The target is a DUF2093 domain-containing protein from Alphaproteobacteria, possibly just one domain of it.

Target sequence: MLNKFGPSGHGEAQVQYLDGDFRVISPGTFVRCAITDTRIPLDELKYWSVDLQEAYATPAAVLQRHFPGALKPQP

Its site has two parts. One is a strand edge and its flanking loops, from Lys46 to Asp51, with Gly20 nearby. The other is a largely nonpolar helix face (Pro59, Val62, Leu63, His66) that continues into a loop carrying Phe67 and Ala70.

The starting design is an 84-residue minibinder: SSMREKIREAFELLDKIFGVPASEDYDSLTIPGDAEEEFLRQALNVIIDNSPLSEEEKRRYKAKVEGSRESLEEALEELKRALQ

Predicted structure:
Amino acid sequence: MLNKFGPSGHGEAQVQYLDGDFRVISPGTFVRCAITDTRIPLDELKYWSVDLQEAYATPAAVLQRHFPGALKPQP
Amino acid sequence: SSMREKIREAFELLDKIFGVPASEDYDSLTIPGDAEEEFLRQALNVIIDNSPLSEEEKRRYKAKVEGSRESLEEALEELKRALQ
Repeated sequence: MLNKFGPSGHGEAQVQYLDGDFRVISPGTFVRCAITDTRIPLDELKYWSVDLQEAYATPAAVLQRHFPGALKPQP
Repeated sequence: SSMREKIREAFELLDKIFGVPASEDYDSLTIPGDAEEEFLRQALNVIIDNSPLSEEEKRRYKAKVEGSRESLEEALEELKRALQ
């Protein structure tokens, strides 16, 4: 029986985000940025929203989520 | 005067610029303590880029944002006054 996500070394982890910590629910090596869809290795994961239960690769992604249009100045 | 408080102040400026109440969501964001200064620099870059400032003013503020932590904090305080 083949899982879509390998439990060790390959797949996308499923993570519960907490205040200042996160809990791995389904094993994997990365999560995806909610804004850019890029892979974030779990050992490089720094930015997330507890309320939205999503992770961000960069400060720019955090800002884009909370201030839509932040990365494209408007007249 | 903690860096976390400075980031909250930057979110309040962004709320005004973008017309949203996103600073209410700040407490649900996790930013590690060793990444807070970098985050503040990026937040101020967004503020500068989206503010009614001349190109010369934008360059001046961005130079402060790229400087020391003290210079970064000065830029925040100056932008708060300029965008009142």

The binder's Ser28 and Thr30 form backbone hydrogen bonds with target Val50 and Trp48. Its first helix and the following loop gather Phe11, Leu14, Phe18, Val20 and Ala22 around target Phe67, while its second helix lays Phe39, Gln42 and Ala43 along the target helix. All structures and effects on binding here are a prediction model's guesses, presumably reasonable but not measured. Each trial mutates the template, meaning the best design so far.

## Trial 1: Positions 11 and 14

F11L with L14F scores far below the template. In the first helix, Phe11 originally touches target Leu63 and Phe67, and Leu14 also meets Phe67. With the two exchanged, the binder cannot be placed reliably. Composition is unchanged, so the location of the ring probably matters.

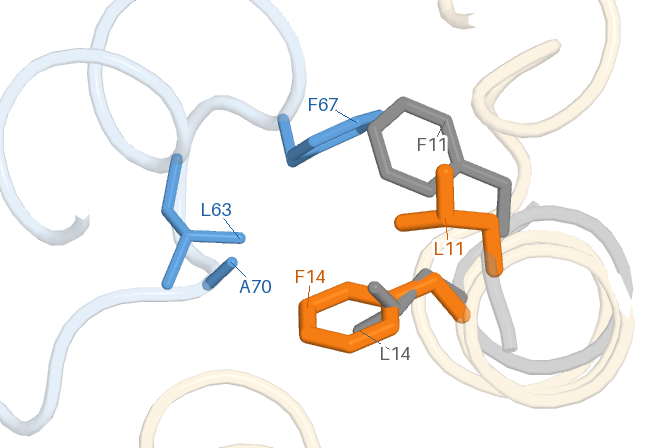
F11L and L14F near target Leu63, Phe67 and Ala70, with old side chains gray, new ones orange and target residues blue. Here and below, any dashes link polar atoms that lie close in one sampled model; some don't hold up in repeat predictions, and the text doesn't count them.

## Trial 2: Positions 28, 30 and 43

Together, S28H, T30Y and A43V score far below the template. His28 and Val43 keep their predecessors' contacts. On the binder strand, Tyr30 retains the backbone pairing with target Trp48 but loses threonine's additional hydrogen bonds to Trp48 and Gly20. Binder Phe39 also leaves target Leu63. Added bulk may disturb the fit, though no single mutation can be blamed.

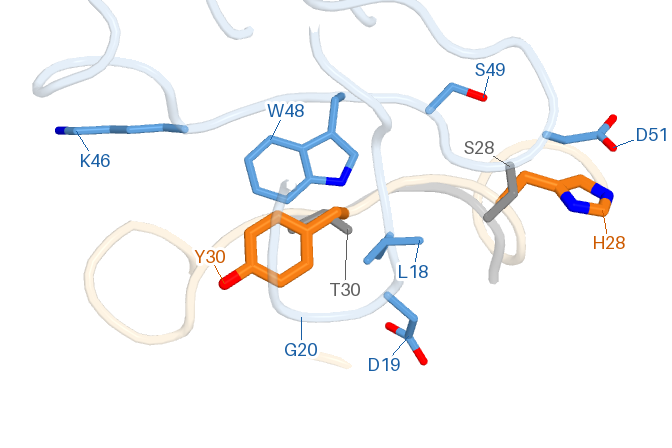
T30Y and S28H beside target Gly20, Trp48 and Asp51.

## Trial 3: Positions 30 and 42

T30V and Q42F score above the template, and both carry forward. Val30 gives up the same hydrogen bonds as Tyr30 while still pairing with target Trp48, so those extra bonds appear dispensable. In the second helix, Gln42 reaches only target Pro59, whereas Phe42 also covers Ala60, Leu63 and Leu71. Burying this nonpolar patch plausibly explains the gain, but neither mutation is tested alone.

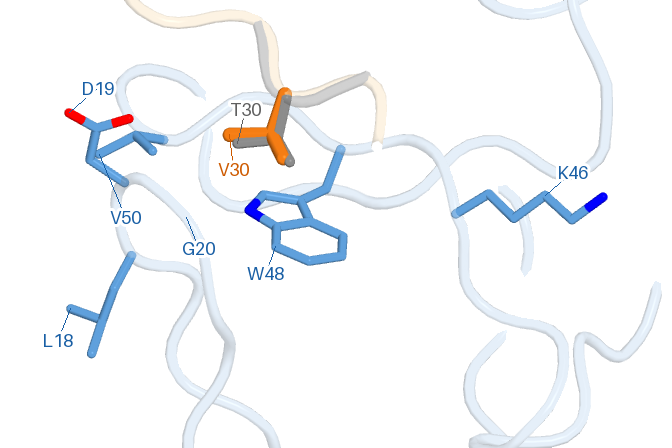
T30V with target Gly20 and Trp48.

## Trial 4: Positions 15 and 18

With D15I and F18W in the first helix, the design scores below the template. Ile15 rests against target Phe67, which Asp15 only grazes. However, Trp18 has no stable target partner, where Phe18 meets Phe67, Gly69 and Ala70. New hydrogen bonds from binder Ser23 to target His66 apparently do not compensate.

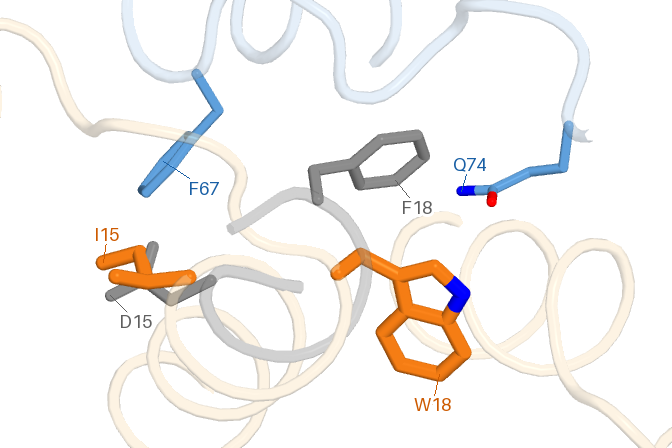
F18W and D15I near target Phe67 and Gln74, with the old binder overlaid on the new pose.

## Trial 5: Positions 22, 30 and 42

The combination of A22V, V30T and F42Q scores far below the template. Loop residue Val22 touches target His66 and Phe67, as alanine does. Thr30 recovers its extra hydrogen bonds, while Gln42 retreats to target Pro59 alone. This supports the idea that the ring's coverage is worth more than those bonds, although Val22 may share the blame.

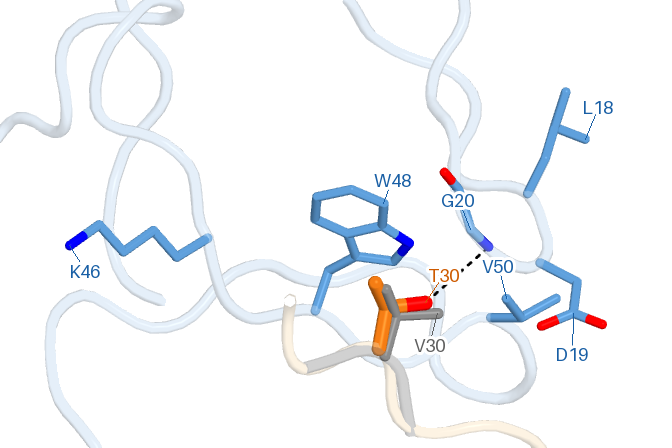
V30T beside target Gly20 and Trp48.

## Trial 6: Positions 28, 29 and 43

S28M, L29F and A43Y score below the template. The binder shifts, and its strand seems to slip out of register. Met28 trades the backbone bond to target Val50 for a cluster including Tyr56 and Val62, previously partners of binder Leu29, and Phe29 now pairs with target Trp48. Tyr43 hydrogen-bonds to the target helix backbone, where alanine makes scant contact, but binder Phe18 and Val20 lose target Phe67.

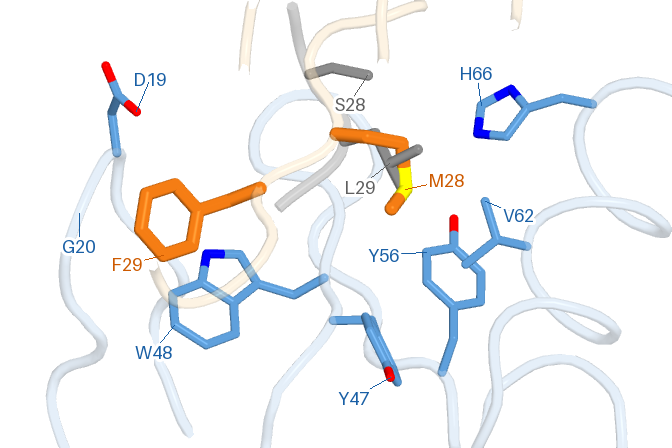
S28M and L29F among target Tyr47, Trp48, Tyr56 and Val62, with the old binder overlaid on the new pose.

## Trial 7: Positions 11, 20 and 24

A design with F11W, V20I and E24K scores above the template and replaces it. Trp11 keeps phenylalanine's contacts with target His66 and Phe67 and reaches Val62 instead of Leu63. In the loop, Ile20 stays on target Phe67, and neither glutamate nor lysine at 24 has a lasting contact. The broader ring is the likeliest contributor, though this trial cannot separate the three.

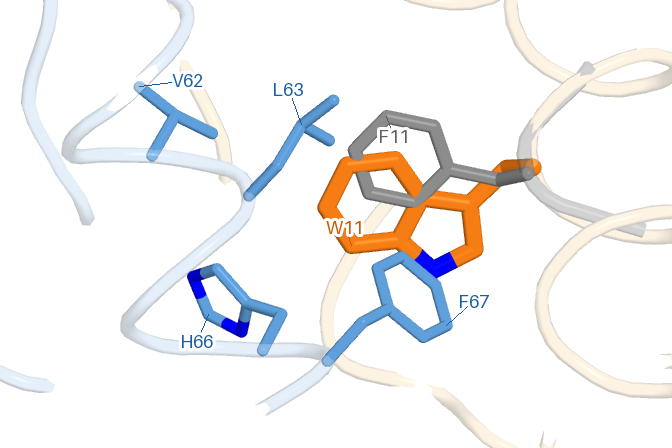
F11W against target Val62, Leu63, His66 and Phe67.

## Trial 8: Positions 39 and 46

F39W plus V46M scores far below the template. In the second helix, Phe39 sits on target Pro59 and Val62, and Val46 on target Leu63, Ala70 and Leu71. The variant yields no trustworthy pose. These snug positions may lack room for a larger ring or a longer chain.

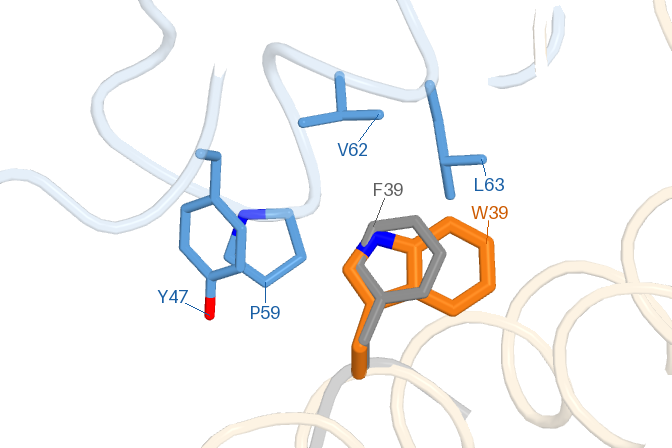
F39W with target Tyr47, Pro59, Val62 and Leu63.

## Trial 9: Positions 35 and 43

After A35T and A43R, the design scores far below the template. Ala35 lies against target Tyr47 and Ala43 just brushes target Leu63, but the variant's placement is too uncertain to assign contacts. A long, charged arginine may suit that nonpolar surface poorly, and threonine is generally less favorable than alanine in a helix.

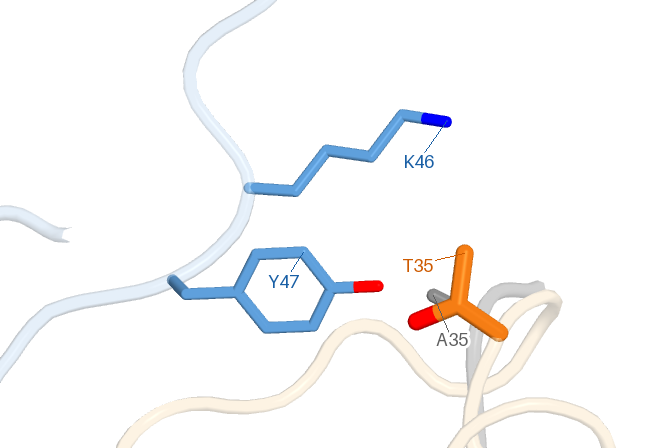
A35T near target Lys46 and Tyr47.

## Trial 10: Position 11

On its own, W11F scores below the template. Phe11 still meets target His66 and Phe67 but exchanges Val62 for Leu63, which binder Phe39 also regains. This reversal isolates a predicted benefit of tryptophan, perhaps because its larger ring better spans the surface from target Val62 to Phe67.

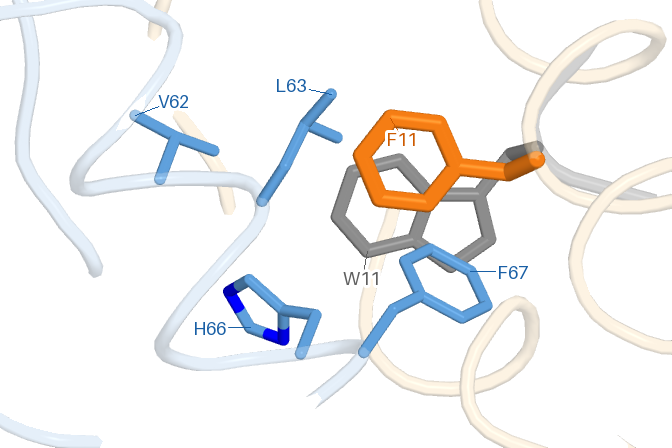
W11F beside target Val62, Leu63, His66 and Phe67.

## Trial 11: Positions 38 and 43

E38R and A43P together score far below the template. Arg38 lies on target Pro59, whereas Glu38 only skims Tyr47, and Pro43 loses alanine's faint contact with target Leu63. The binder moves, taking Trp11 off target Val62 and His66. Proline lacks a backbone hydrogen-bond donor and may distort the second helix.

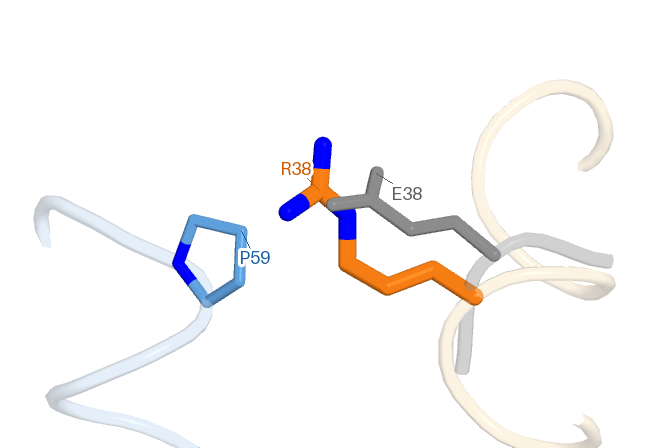
E38R near target Pro59, with the old binder overlaid on the new pose.

## Trial 12: Positions 11, 28 and 35

The triple mutation W11I, S28N and A35D scores far below the template. Of tryptophan's three target partners, Ile11 keeps only Phe67. Asn28 preserves the backbone bond to target Val50 but drops serine's hydrogen bond to Ser49. Asp35 exchanges packing against target Tyr47 for a salt bridge with Lys46. The lost nonpolar contact probably outweighs the new charge pair.

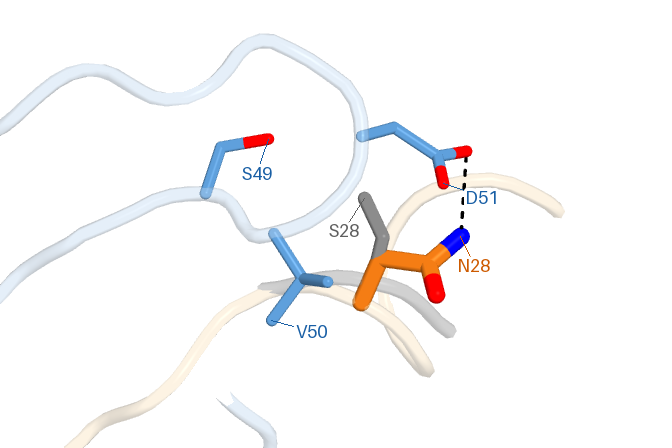
S28N alongside target Ser49, Val50 and Asp51.

## Trial 13: Position 15

D15N scores about level with the template and is not kept. Both side chains only graze target Phe67, so the charge at this first-helix position seems to matter little.

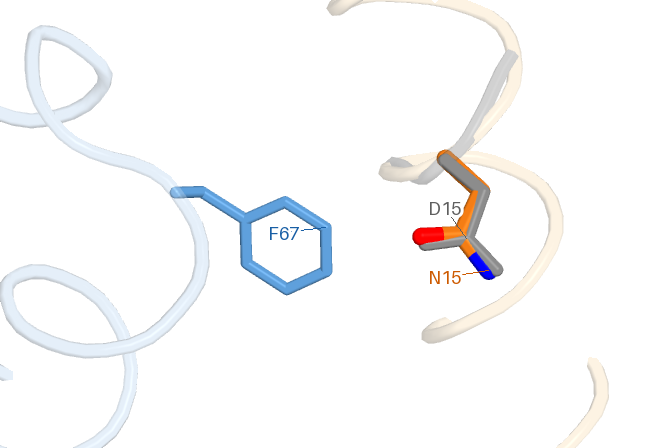
D15N near target Phe67.

## Trial 14: Position 39

F39V alone scores far below the template. Val39 touches target Tyr47 and Pro59 but no longer reaches Val62. Farther along the helix, binder Val46 and Asn50 both lose their hold on target Ala70. The phenyl ring may therefore help seat the whole helix as well as fill its own space.

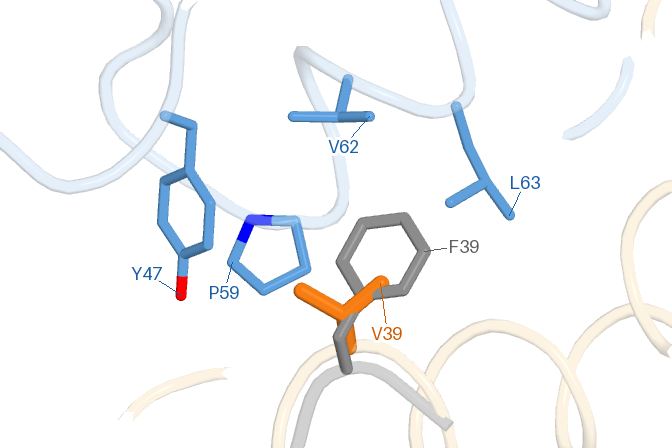
F39V among target Tyr47, Pro59, Val62 and Leu63.

## Trial 15: Positions 25 and 38

With D25S and E38W, the design scores about the same as the template, which stays. Ser25 loses the loop's hydrogen bond to target His66, and Trp38 remains marginal like glutamate, just brushing target Tyr47 and Pro59. Unless their effects cancel, neither change counts for much.

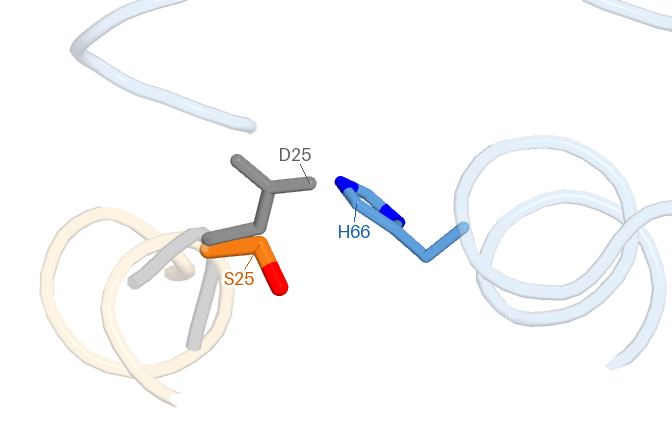
D25S beside target His66.

## Trial 16: Position 32

P32K scores above the template and carries forward. Just past the binder strand, Pro32 only rests against target Lys46. Lys32 keeps that contact, adds a backbone hydrogen bond to the same residue and reaches target Trp48. Binder Asp34 also gains a salt bridge with target Lys46. Lysine has the backbone NH that proline lacks, so the gain may owe more to extended strand pairing than to its charge.

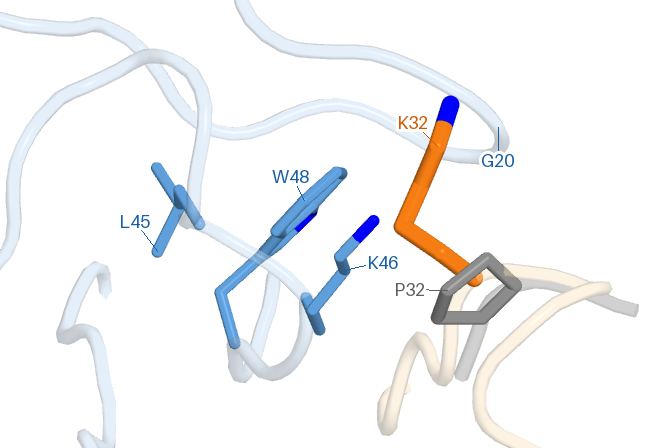
P32K with target Leu45, Lys46 and Trp48.

## Trial 17: Position 25

D25P scores roughly even with the template and is not adopted. Asp25 has no persistent target contact in this template, nor does proline gain one. The loop appears to tolerate a restricted backbone here.

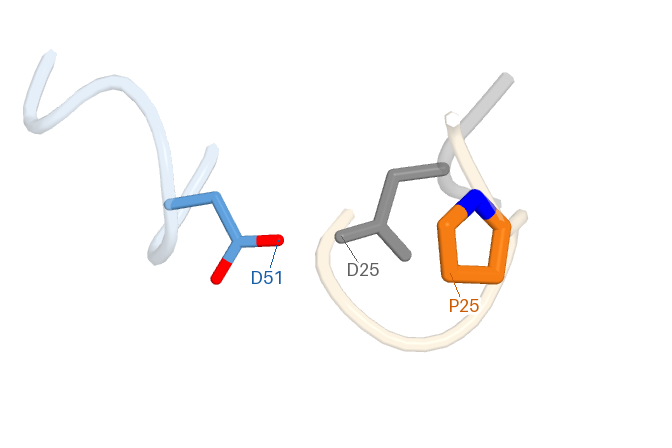
D25P near target Asp51.

## Trial 18: Positions 15, 24 and 25

Combining D15S, K24H and D25N leaves the design about level with the template, which is retained. Ser15 skims target Phe67 as aspartate does, and His24, like lysine, finds no steady partner. Asn25 gains a contact with target His66, to no evident benefit.

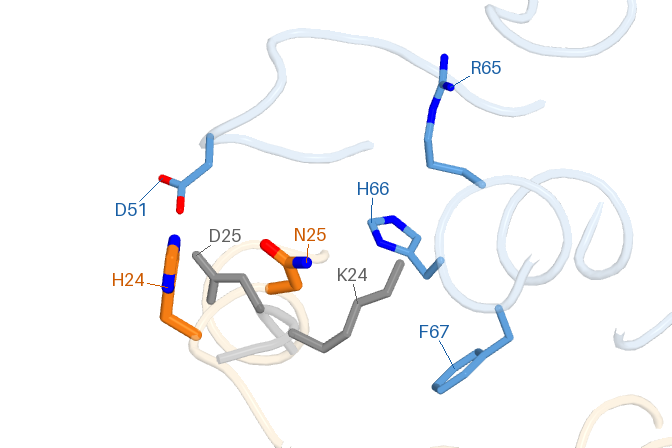
D25N and K24H near target Asp51, Arg65 and His66.

## Trial 19: Positions 24 and 28

K24R with S28T scores on a par with the template, and neither is kept. Thr28 preserves serine's contacts with target Val50 and Asp51. Arg24 forms a salt bridge with target Asp51 that lysine lacks, but such a pair may add little where water competes for both charges.

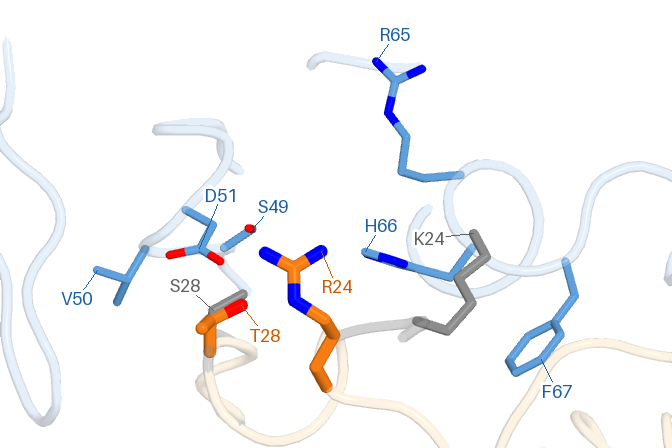
S28T and K24R beside target Ser49, Val50 and Asp51.

## The final design

The best design is the template from trial 16, carrying F11W, V20I, E24K, T30V, P32K and Q42F. It scores far above the starting design, and its interface is predicted with confidence.

Final sequence: SSMREKIREAWELLDKIFGIPASKDYDSLVIKGDAEEEFLRFALNVIIDNSPLSEEEKRRYKAKVEGSRESLEEALEELKRALQ

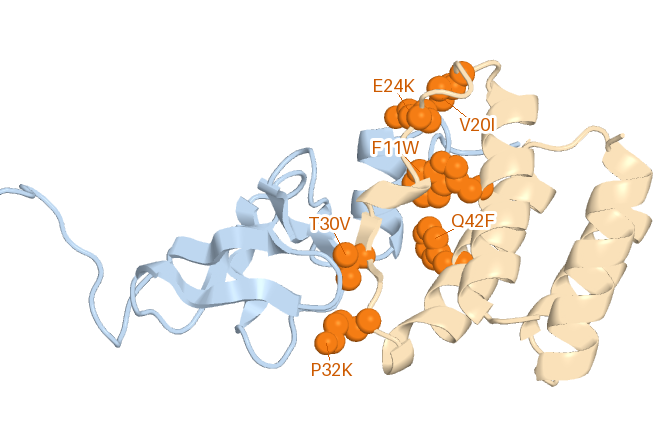
The whole final complex, with the target pale blue, the binder pale orange and side chains that differ from the start as orange spheres.

## What this target wants

The predictions favor backbone pairing along the target's strand edge. Binder positions 28, 30 and 32 bond to target Val50, Trp48 and Lys46, while the nonpolar Leu29 and Ile31 between them meet target Val62 and Tyr47. Serine or threonine suits 28 and valine suits 30. Lysine is preferred over proline at 32, with nearby Asp34 answering the charge of target Lys46.

They also favor well-fitted aromatic rings on the target helix: tryptophan at binder position 11 and phenylalanine at 39, each supported by a single mutation, and probably phenylalanine at 42. Binder Leu14, Phe18 and Ile20 supply nonpolar cover for target Phe67, and binder Val46 and Asn50 hold the target loop at Ala70.

Shrinking the rings at 11 or 39 is disfavored. On the less certain evidence of combined mutations, so are enlarging 18, 29, 30, 39 or 46 and replacing the alanines at 35 and 43. Polar changes at 15, 24 and 25 make little predicted difference, and an extra side-chain hydrogen bond or salt bridge is not expected to repay lost nonpolar packing.